Fitting a nanobody to the helical face of YoeB

How does a binder cover greasy side chains when charged ones lie right beside them? Nonpolar groups benefit from burial, while charges give up their water only at a cost. A largely helical site on YoeB, a putative mRNA interferase from Bacteroidota, mixes both kinds.

Target sequence: MGEFKVIVSENAKKDLSAIEKSGDKSSIKKVERIISELYIHPETGIGKPEKLKFELAGYWSRRINKKDRLVYLIENNIITVTIVSAIGHYGDK

Starting nanobody (VHH): QVQLVETGGGLVQPGGSLRLSCTASGYPVEHYTMNWVRQAPGKGLEWLSGISVIIGTPYYVDSVKGRFTISRDNAKNTLYLQMNSLQPDDTAVYFCARSHLVGDLDEVDYWGQGTQVTVSS

Here is the predicted structure of the unmutated complex.
Amino acid sequence: MGEFKVIVSENAKKDLSAIEKSGDKSSIKKVERIISELYIHPETGIGKPEKLKFELAGYWSRRINKKDRLVYLIENNIITVTIVSAIGHYGDK
Amino acid sequence: QVQLVETGGGLVQPGGSLRLSCTASGYPVEHYTMNWVRQAPGKGLEWLSGISVIIGTPYYVDSVKGRFTISRDNAKNTLYLQMNSLQPDDTAVYFCARSHLVGDLDEVDYWGQGTQVTVSS
């Protein structure tokens, strides 16, 4: 109770697997730490957690590296975080 | 409080098998990257295997691939290491460890107390 369930979409699985296989240890470490935080405090922590706007309103992002963002949805009513992508996108401000 | 407790060690003959268990308390085992590490007598720490928190990918050091299998049971909050075809040079204290990067001992934040495995005739 009080901790979130984390679901990884099929698209996000592809993105995350690609990051793991890249051998970029800095990015892999950051993703590992971000995901651990999503179980507990999805709105705060490393990677500059940020609510997205416009066509992505309702979603959150965290920075993995210069080009990749982890994009996820927080559903507080069912205490669930869904990771939807992790490669190549940045959100508007 | 975070606590990791290893069990399942013991004396086994060469060629034998053991399954080690690591029960976590204070957090769900699936929320963090988990590792098995051993220390043979008079030697340093050797990372053996881990399960990454990202999508649950298991990793192994080359010397144990095919003989050791890492797994976890989230309902029991327990990490396992199935060790087959054990040889005398597998004799060591085996630790489970929570980390922020699979396979990197500098990133471990919690260690278990260890369980002794002895492979001898």
């Amino acid at each position: 109770m009080g901790e979130f369930k984390v679901i990884v979409s099929e698209n996000a699985k592809k993105d995350l697997s690609a990051i793991e296989k890249s051998g970029d240890k800095s990015s892999i470490k950051k993703v590992e730490r971000i995901i651990s935080e999503l179980y507990i405090h999805p709105e705060t922590g490393i990677g500059k957690p940020e609510k997205l706007k416009f066509e992505l309103a309702g979603y959150w992002s965290r920075r993995i590296n210069k080009k990749d963002r982890l994009v996820y949805l927080i559903e507080n009513n069912i205490i669930t975080v869904t990771i939807v992508s992790a490669i190549g996108h940045y959100g508007d401000k | 409080q975070v606590q990791l407790v290893e069990t399942g060690g013991g004396l086994v003959q060469p060629g034998g098998s053991l399954r080690l268990s690591c029960t976590a308390s204070g957090y769900p085992v699936e929320h963090y990257t988990m590792n098995w590490v051993r220390q043979a007598p008079g030697k340093g720490l050797e990372w053996l295997s881990g399960i990454s928190v990202i999508i649950g990918t298991p990793y192994y050091v080359d010397s144990v691939k095919g003989r050791f299998t890492i797994s976890r049971d989230n309902a029991k909050n327990t990490l396992y290491l199935q060790m087959n075809s054990l040889q005398p040079d597998d004799t060591a204290v085996y630790f489970c460890a929570r980390s922020h990067l699979v396979g990197d001992l500098d990133e471990v934040d919690y260690w278990g107390q260890g369980t002794q495995v002895t492979v001898s005739s």

All structures and outcomes here are computed predictions, not measurements. Residues are numbered sequentially along each chain, not by an antibody scheme. Each variant is compared with the baseline, the best design so far.

Binder H100, in the CDR3 loop, only grazes target K29 and E32. If we make H100→E, do we lose affinity?

Prediction: Yes, modelled affinity falls. No reliable pose emerges, though an acid near target E32 may be repelled.

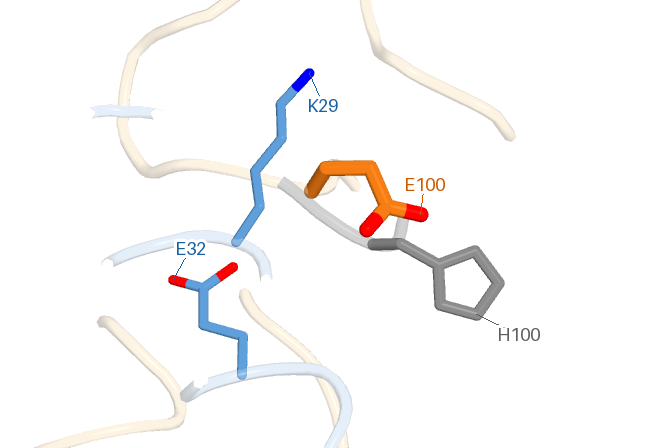
H100→E beside target K29 and E32, with the old side chain gray, the new one orange and target residues blue. Each close-up shows one of several predicted models, with close polar atoms joined by dashes; a bond that most other predictions lack is treated as absent in the text.

Binder V102, in CDR3, makes a backbone hydrogen bond to target E32. What does V102→D do to binding?

Prediction: It weakens computed binding. The new contacts are uncertain, but aspartate would bring negative charge close to the glutamate that this backbone holds.

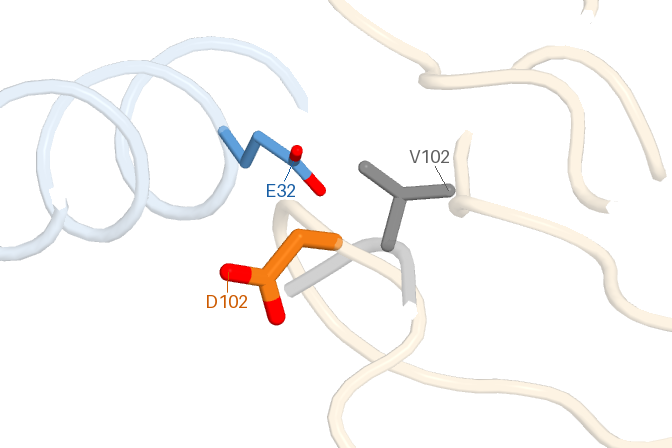
V102→D laid onto the earlier pose, with target E32.

Binder E107, in CDR3, lies against target K29 and forms a salt bridge with it. Were the binder to carry E107→D, how would it fare?

Prediction: Likely worse than the baseline, with no dependable pose. Aspartate keeps the charge but is one carbon shorter, so reach may matter.

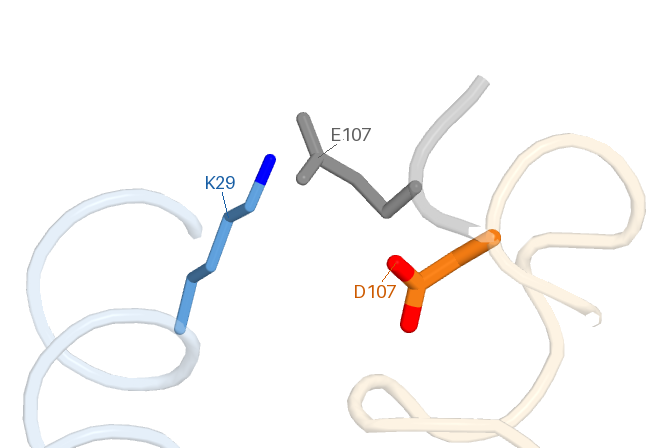
E107→D with target K29.

Binder H31, in CDR1, rests against target E3 and Y39 and makes a backbone hydrogen bond to S36. Does H31→Y improve binding?

Prediction: Yes, modelled binding improves by a large margin, and this variant becomes the baseline. Tyrosine keeps those contacts and adds target I40. Its larger ring probably covers more of the nonpolar surface at the helix's end.

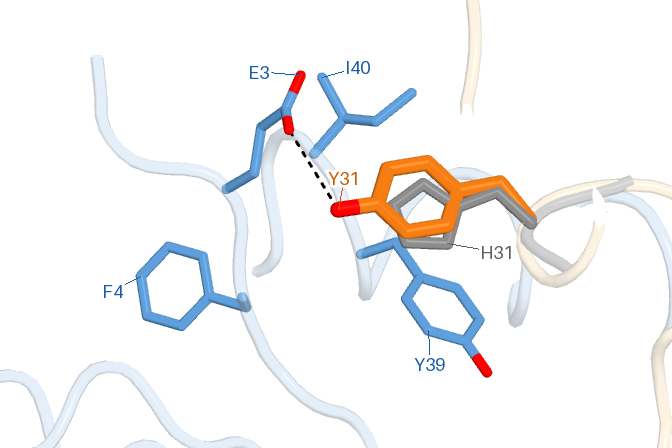
H31→Y with target E3, F4, Y39 and I40.

Binder L101, in CDR3, leans on target I28 and K29. If we make L101→A, do we lose affinity?

Prediction: No, we are expected to gain it, and A101 joins Y31 in the baseline. Alanine keeps the K29 contact and gives up I28. Contacts alone do not explain the gain; perhaps a small side chain lets the loop settle more comfortably.

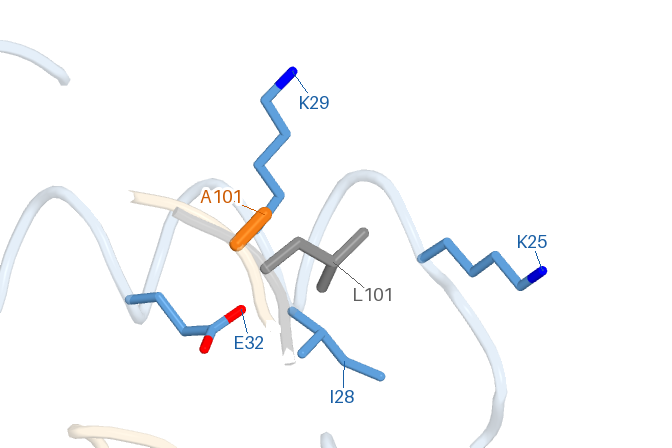
L101→A with target K25, I28, K29 and E32.

In this baseline, binder H100 sits against target R33. What does H100→G do to binding?

Prediction: It greatly weakens modelled binding. Glycine merely brushes target K29, E32 and R33. Removing the ring probably costs packing and may also make CDR3 floppier.

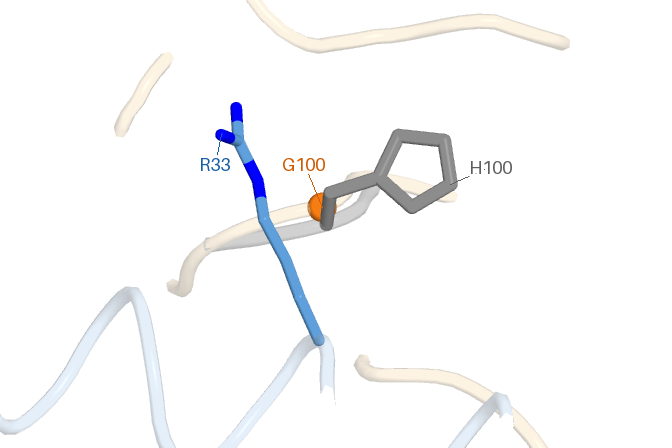
H100→G with target R33.

Binder A101 touches target K29. Were the binder to carry A101→R, how would it fare?

Prediction: Likely far worse than the baseline. Its placement is unresolved, but arginine restores bulk and puts a positive charge beside a lysine, and either could hurt.

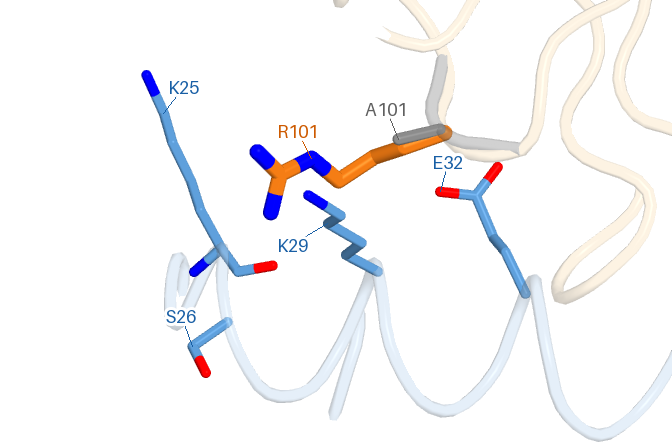
A101→R laid onto the earlier pose, with target K25, S26, K29 and E32.

Binder Y31 contacts target E3, Y39 and I40, with a backbone hydrogen bond to S36. Does Y31→R improve binding?

Prediction: No, computed binding is much worse, and no convincing pose appears. Arginine might in principle pair with target E3, but its flexible chain seems a poor substitute for an aromatic ring.

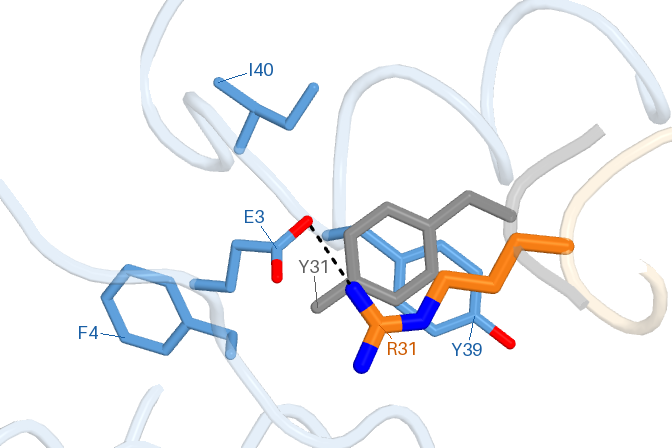
Y31→R with target E3, F4, Y39 and I40.

Binder T33, in CDR1, hydrogen-bonds to target E32. If we make T33→R, do we lose affinity?

Prediction: Yes, expected affinity falls steeply, leaving the pose in doubt. Although the charges are complementary, arginine is probably too long for a space that suits threonine's hydroxyl.

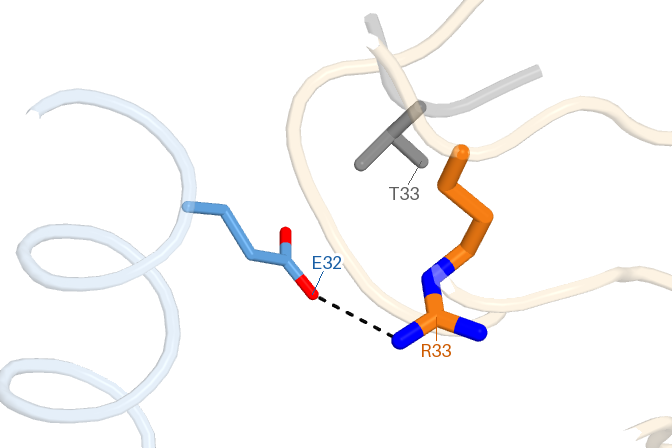
Binder T33→R with target E32.

Binder V53, in CDR2, nestles against target E32 and I35. What does V53→L do to binding?

Prediction: It sharply weakens modelled binding, and the complex has no trustworthy arrangement. Both residues are nonpolar, so leucine's extra length and different branching are the likely trouble.

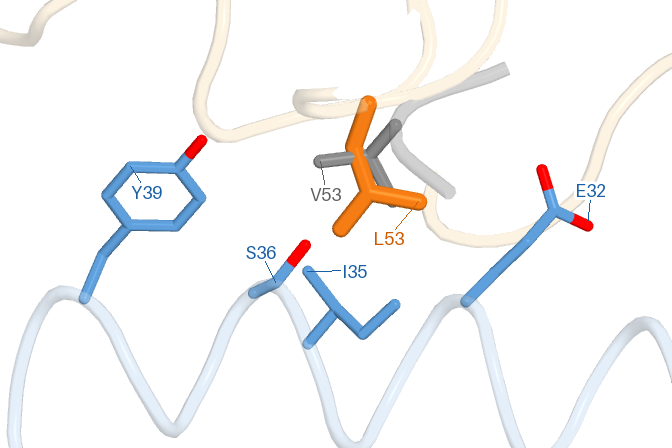
V53→L laid onto the earlier pose, with target E32, I35, S36 and Y39.

Binder A101 lies against the positively charged target K29. Were the binder to carry A101→E, how would it fare?

Prediction: Likely far worse than the baseline, with no clear pose. Nearby target E32 may repel the acid. Since leucine, arginine and glutamate all trail alanine, size is the simpler explanation.

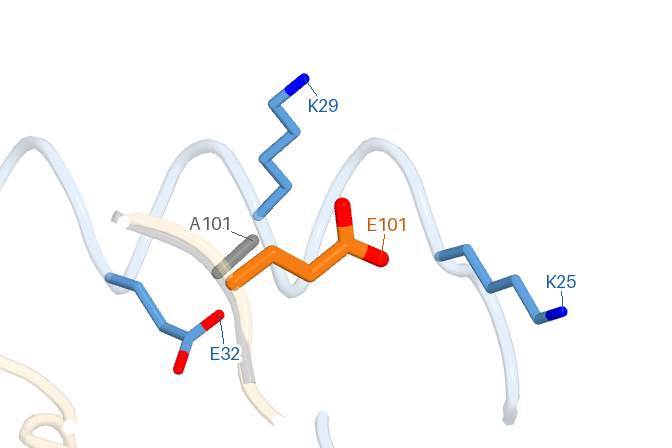
A101→E with target K25, K29 and E32.

Binder Y31 meets target E3, Y39 and I40 and has a backbone hydrogen bond to S36. Does Y31→P improve binding?

Prediction: No, computed binding is far worse, and the contacts cannot be assigned reliably. Proline removes the aromatic surface and restricts the backbone, which may disturb the bond to S36.

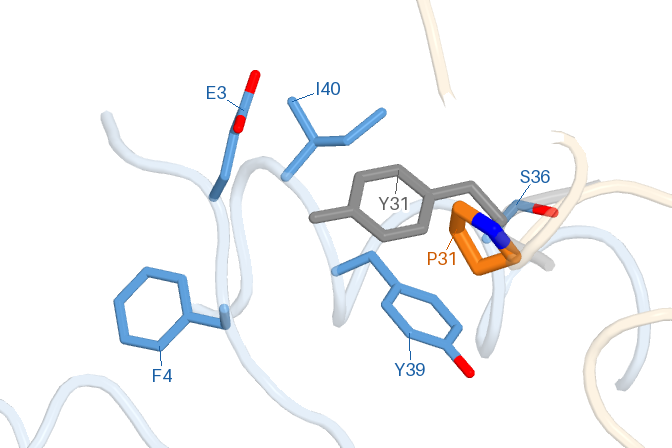
Y31→P laid onto the earlier pose, with target E3, F4, S36, Y39 and I40.

Binder T57, in CDR2, presses against target E20 and hydrogen-bonds to it. If we make T57→N, do we lose affinity?

Prediction: Yes, modelled affinity drops a long way. Asparagine hardly meets E20, the hydrogen bond disappears, and binder I55 loses contact with target S17. The amide apparently cannot reproduce threonine's fit, and the loop may shift.

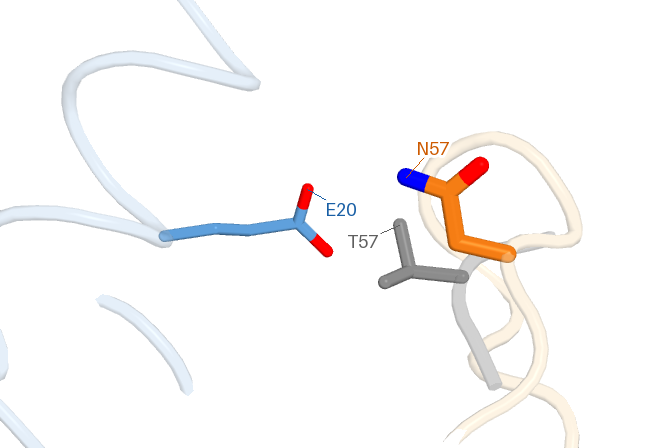
T57→N with target E20.

Binder E30, in CDR1, makes only glancing contact with target Y39. What does E30→M do to binding?

Prediction: It greatly weakens expected binding. Methionine sits more fully against Y39, so the local contacts do not account for the loss.

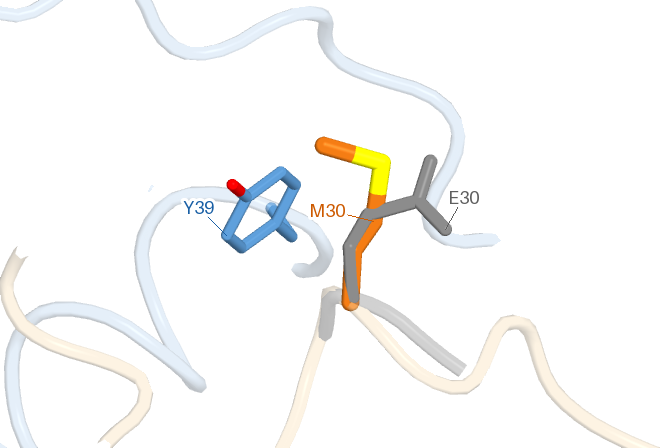
E30→M with target Y39.

Binder I54, in CDR2, tucks among target L16, E20, V31, E32 and I35. Were the binder to carry I54→N, how would it fare?

Prediction: Likely far worse than the baseline. Asparagine lies elsewhere, against target Y39, hydrogen-bonding to it and to the backbone of target V6. Binder S52 and T57 lose their hydrogen bonds to target E32 and E20, respectively, and binder I55 leaves target S17. Without its nonpolar anchor, CDR2 seems to slip.

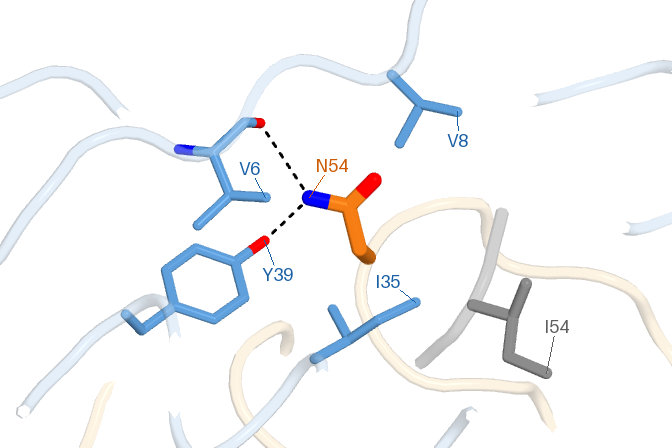
I54→N with the old binder laid onto the new pose, showing target V6, V8, I35 and Y39.

Binder I54 spans two target helices, meeting L16 and E20 on one and V31, E32 and I35 on the other. Does I54→L improve binding?

Prediction: No, it makes computed binding far worse, with no credible pose. Leucine has the same atoms as isoleucine but branches one carbon farther from the backbone. The loss suggests that this spot selects for shape as well as nonpolar character.

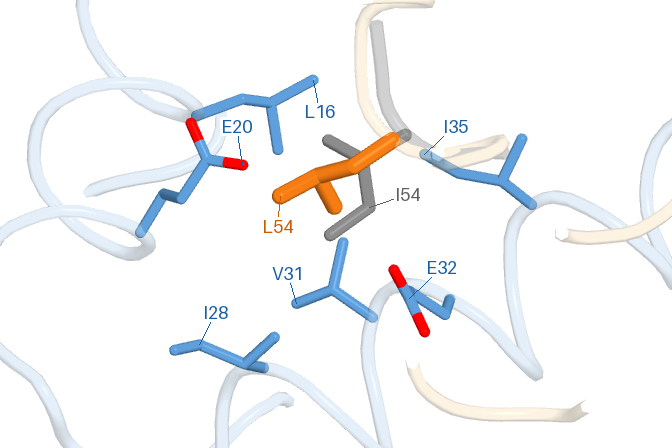
I54→L with target L16, E20, I28, V31, E32 and I35.

Binder E30 just skims target Y39. If we make E30→I, do we lose affinity?

Prediction: Yes, modelled affinity falls. Isoleucine, like methionine, gains contact with Y39 without benefit. Glutamate's charge or its preference for water may help in a way the contacts do not show.

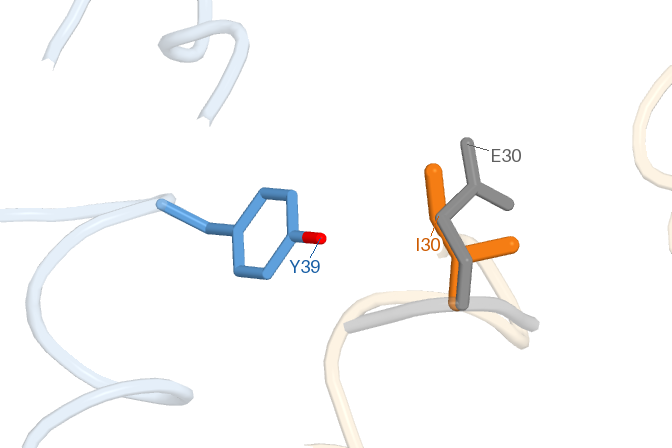
E30→I with target Y39.

Binder I54 touches the nonpolar target residues L16, V31 and I35, along with the acidic E20 and E32. What does I54→E do to binding?

Prediction: It greatly weakens expected binding, and the binder's placement is uncertain. In the baseline pose, glutamate would probably bury a charge among nonpolar groups and between two other acids. With asparagine and leucine also far behind, isoleucine's combination of shape and greasiness seems to be what fits.

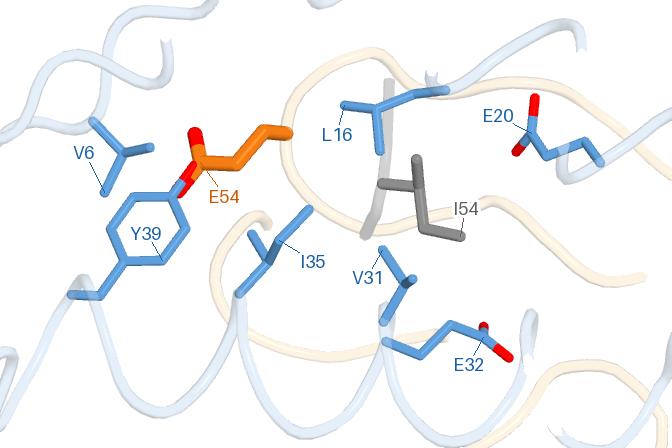
I54→E laid onto the earlier pose, with target L16, E20, V31, E32 and I35.

The best design overall carries H31→Y + L101→A. It is predicted to bind far better than the starting nanobody, and its interface is modelled with moderate confidence.

Final nanobody: QVQLVETGGGLVQPGGSLRLSCTASGYPVEYYTMNWVRQAPGKGLEWLSGISVIIGTPYYVDSVKGRFTISRDNAKNTLYLQMNSLQPDDTAVYFCARSHAVGDLDEVDYWGQGTQVTVSS

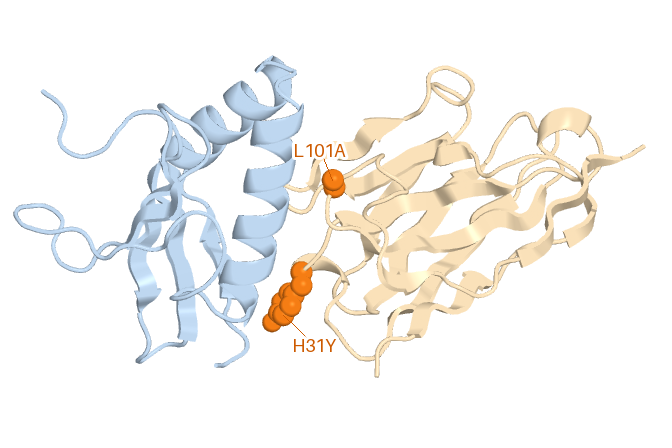
The whole final complex, with the target pale blue, the binder pale orange and the side chains that differ from the start, Y31 and A101, as orange spheres.

What, then, does this target want from a binder? The predictions favor closely fitted side chains on its nonpolar patches. At binder position 31, tyrosine is the best of the residues tried, covering target E3, Y39 and I40. In CDR2, they favor valine at 53 and isoleucine at 54, both branched next to the backbone, with I54 seated between two helices. In CDR3, they favor a histidine ring at 100 against target R33 and a small alanine at 101 beside target K29.

Around those patches, the predictions favor polar groups of suitable reach. Target E32 takes hydrogen bonds from binder T33, S52 and the backbone of V102, while target E20 takes them from binder T57 and Y59, although S52 and Y59 are not varied here. Target K29 pairs with binder E107, where glutamate is preferred to the shorter aspartate.

The predictions disfavor extra bulk at binder positions 53 and 101, loss of the ring at 31 or 100, polar or differently branched residues at 54, and nonpolar replacements for E30. They also disfavor acids at 100 through 102 and arginine at 31, 33 or 101, even where an opposite charge lies nearby on the target.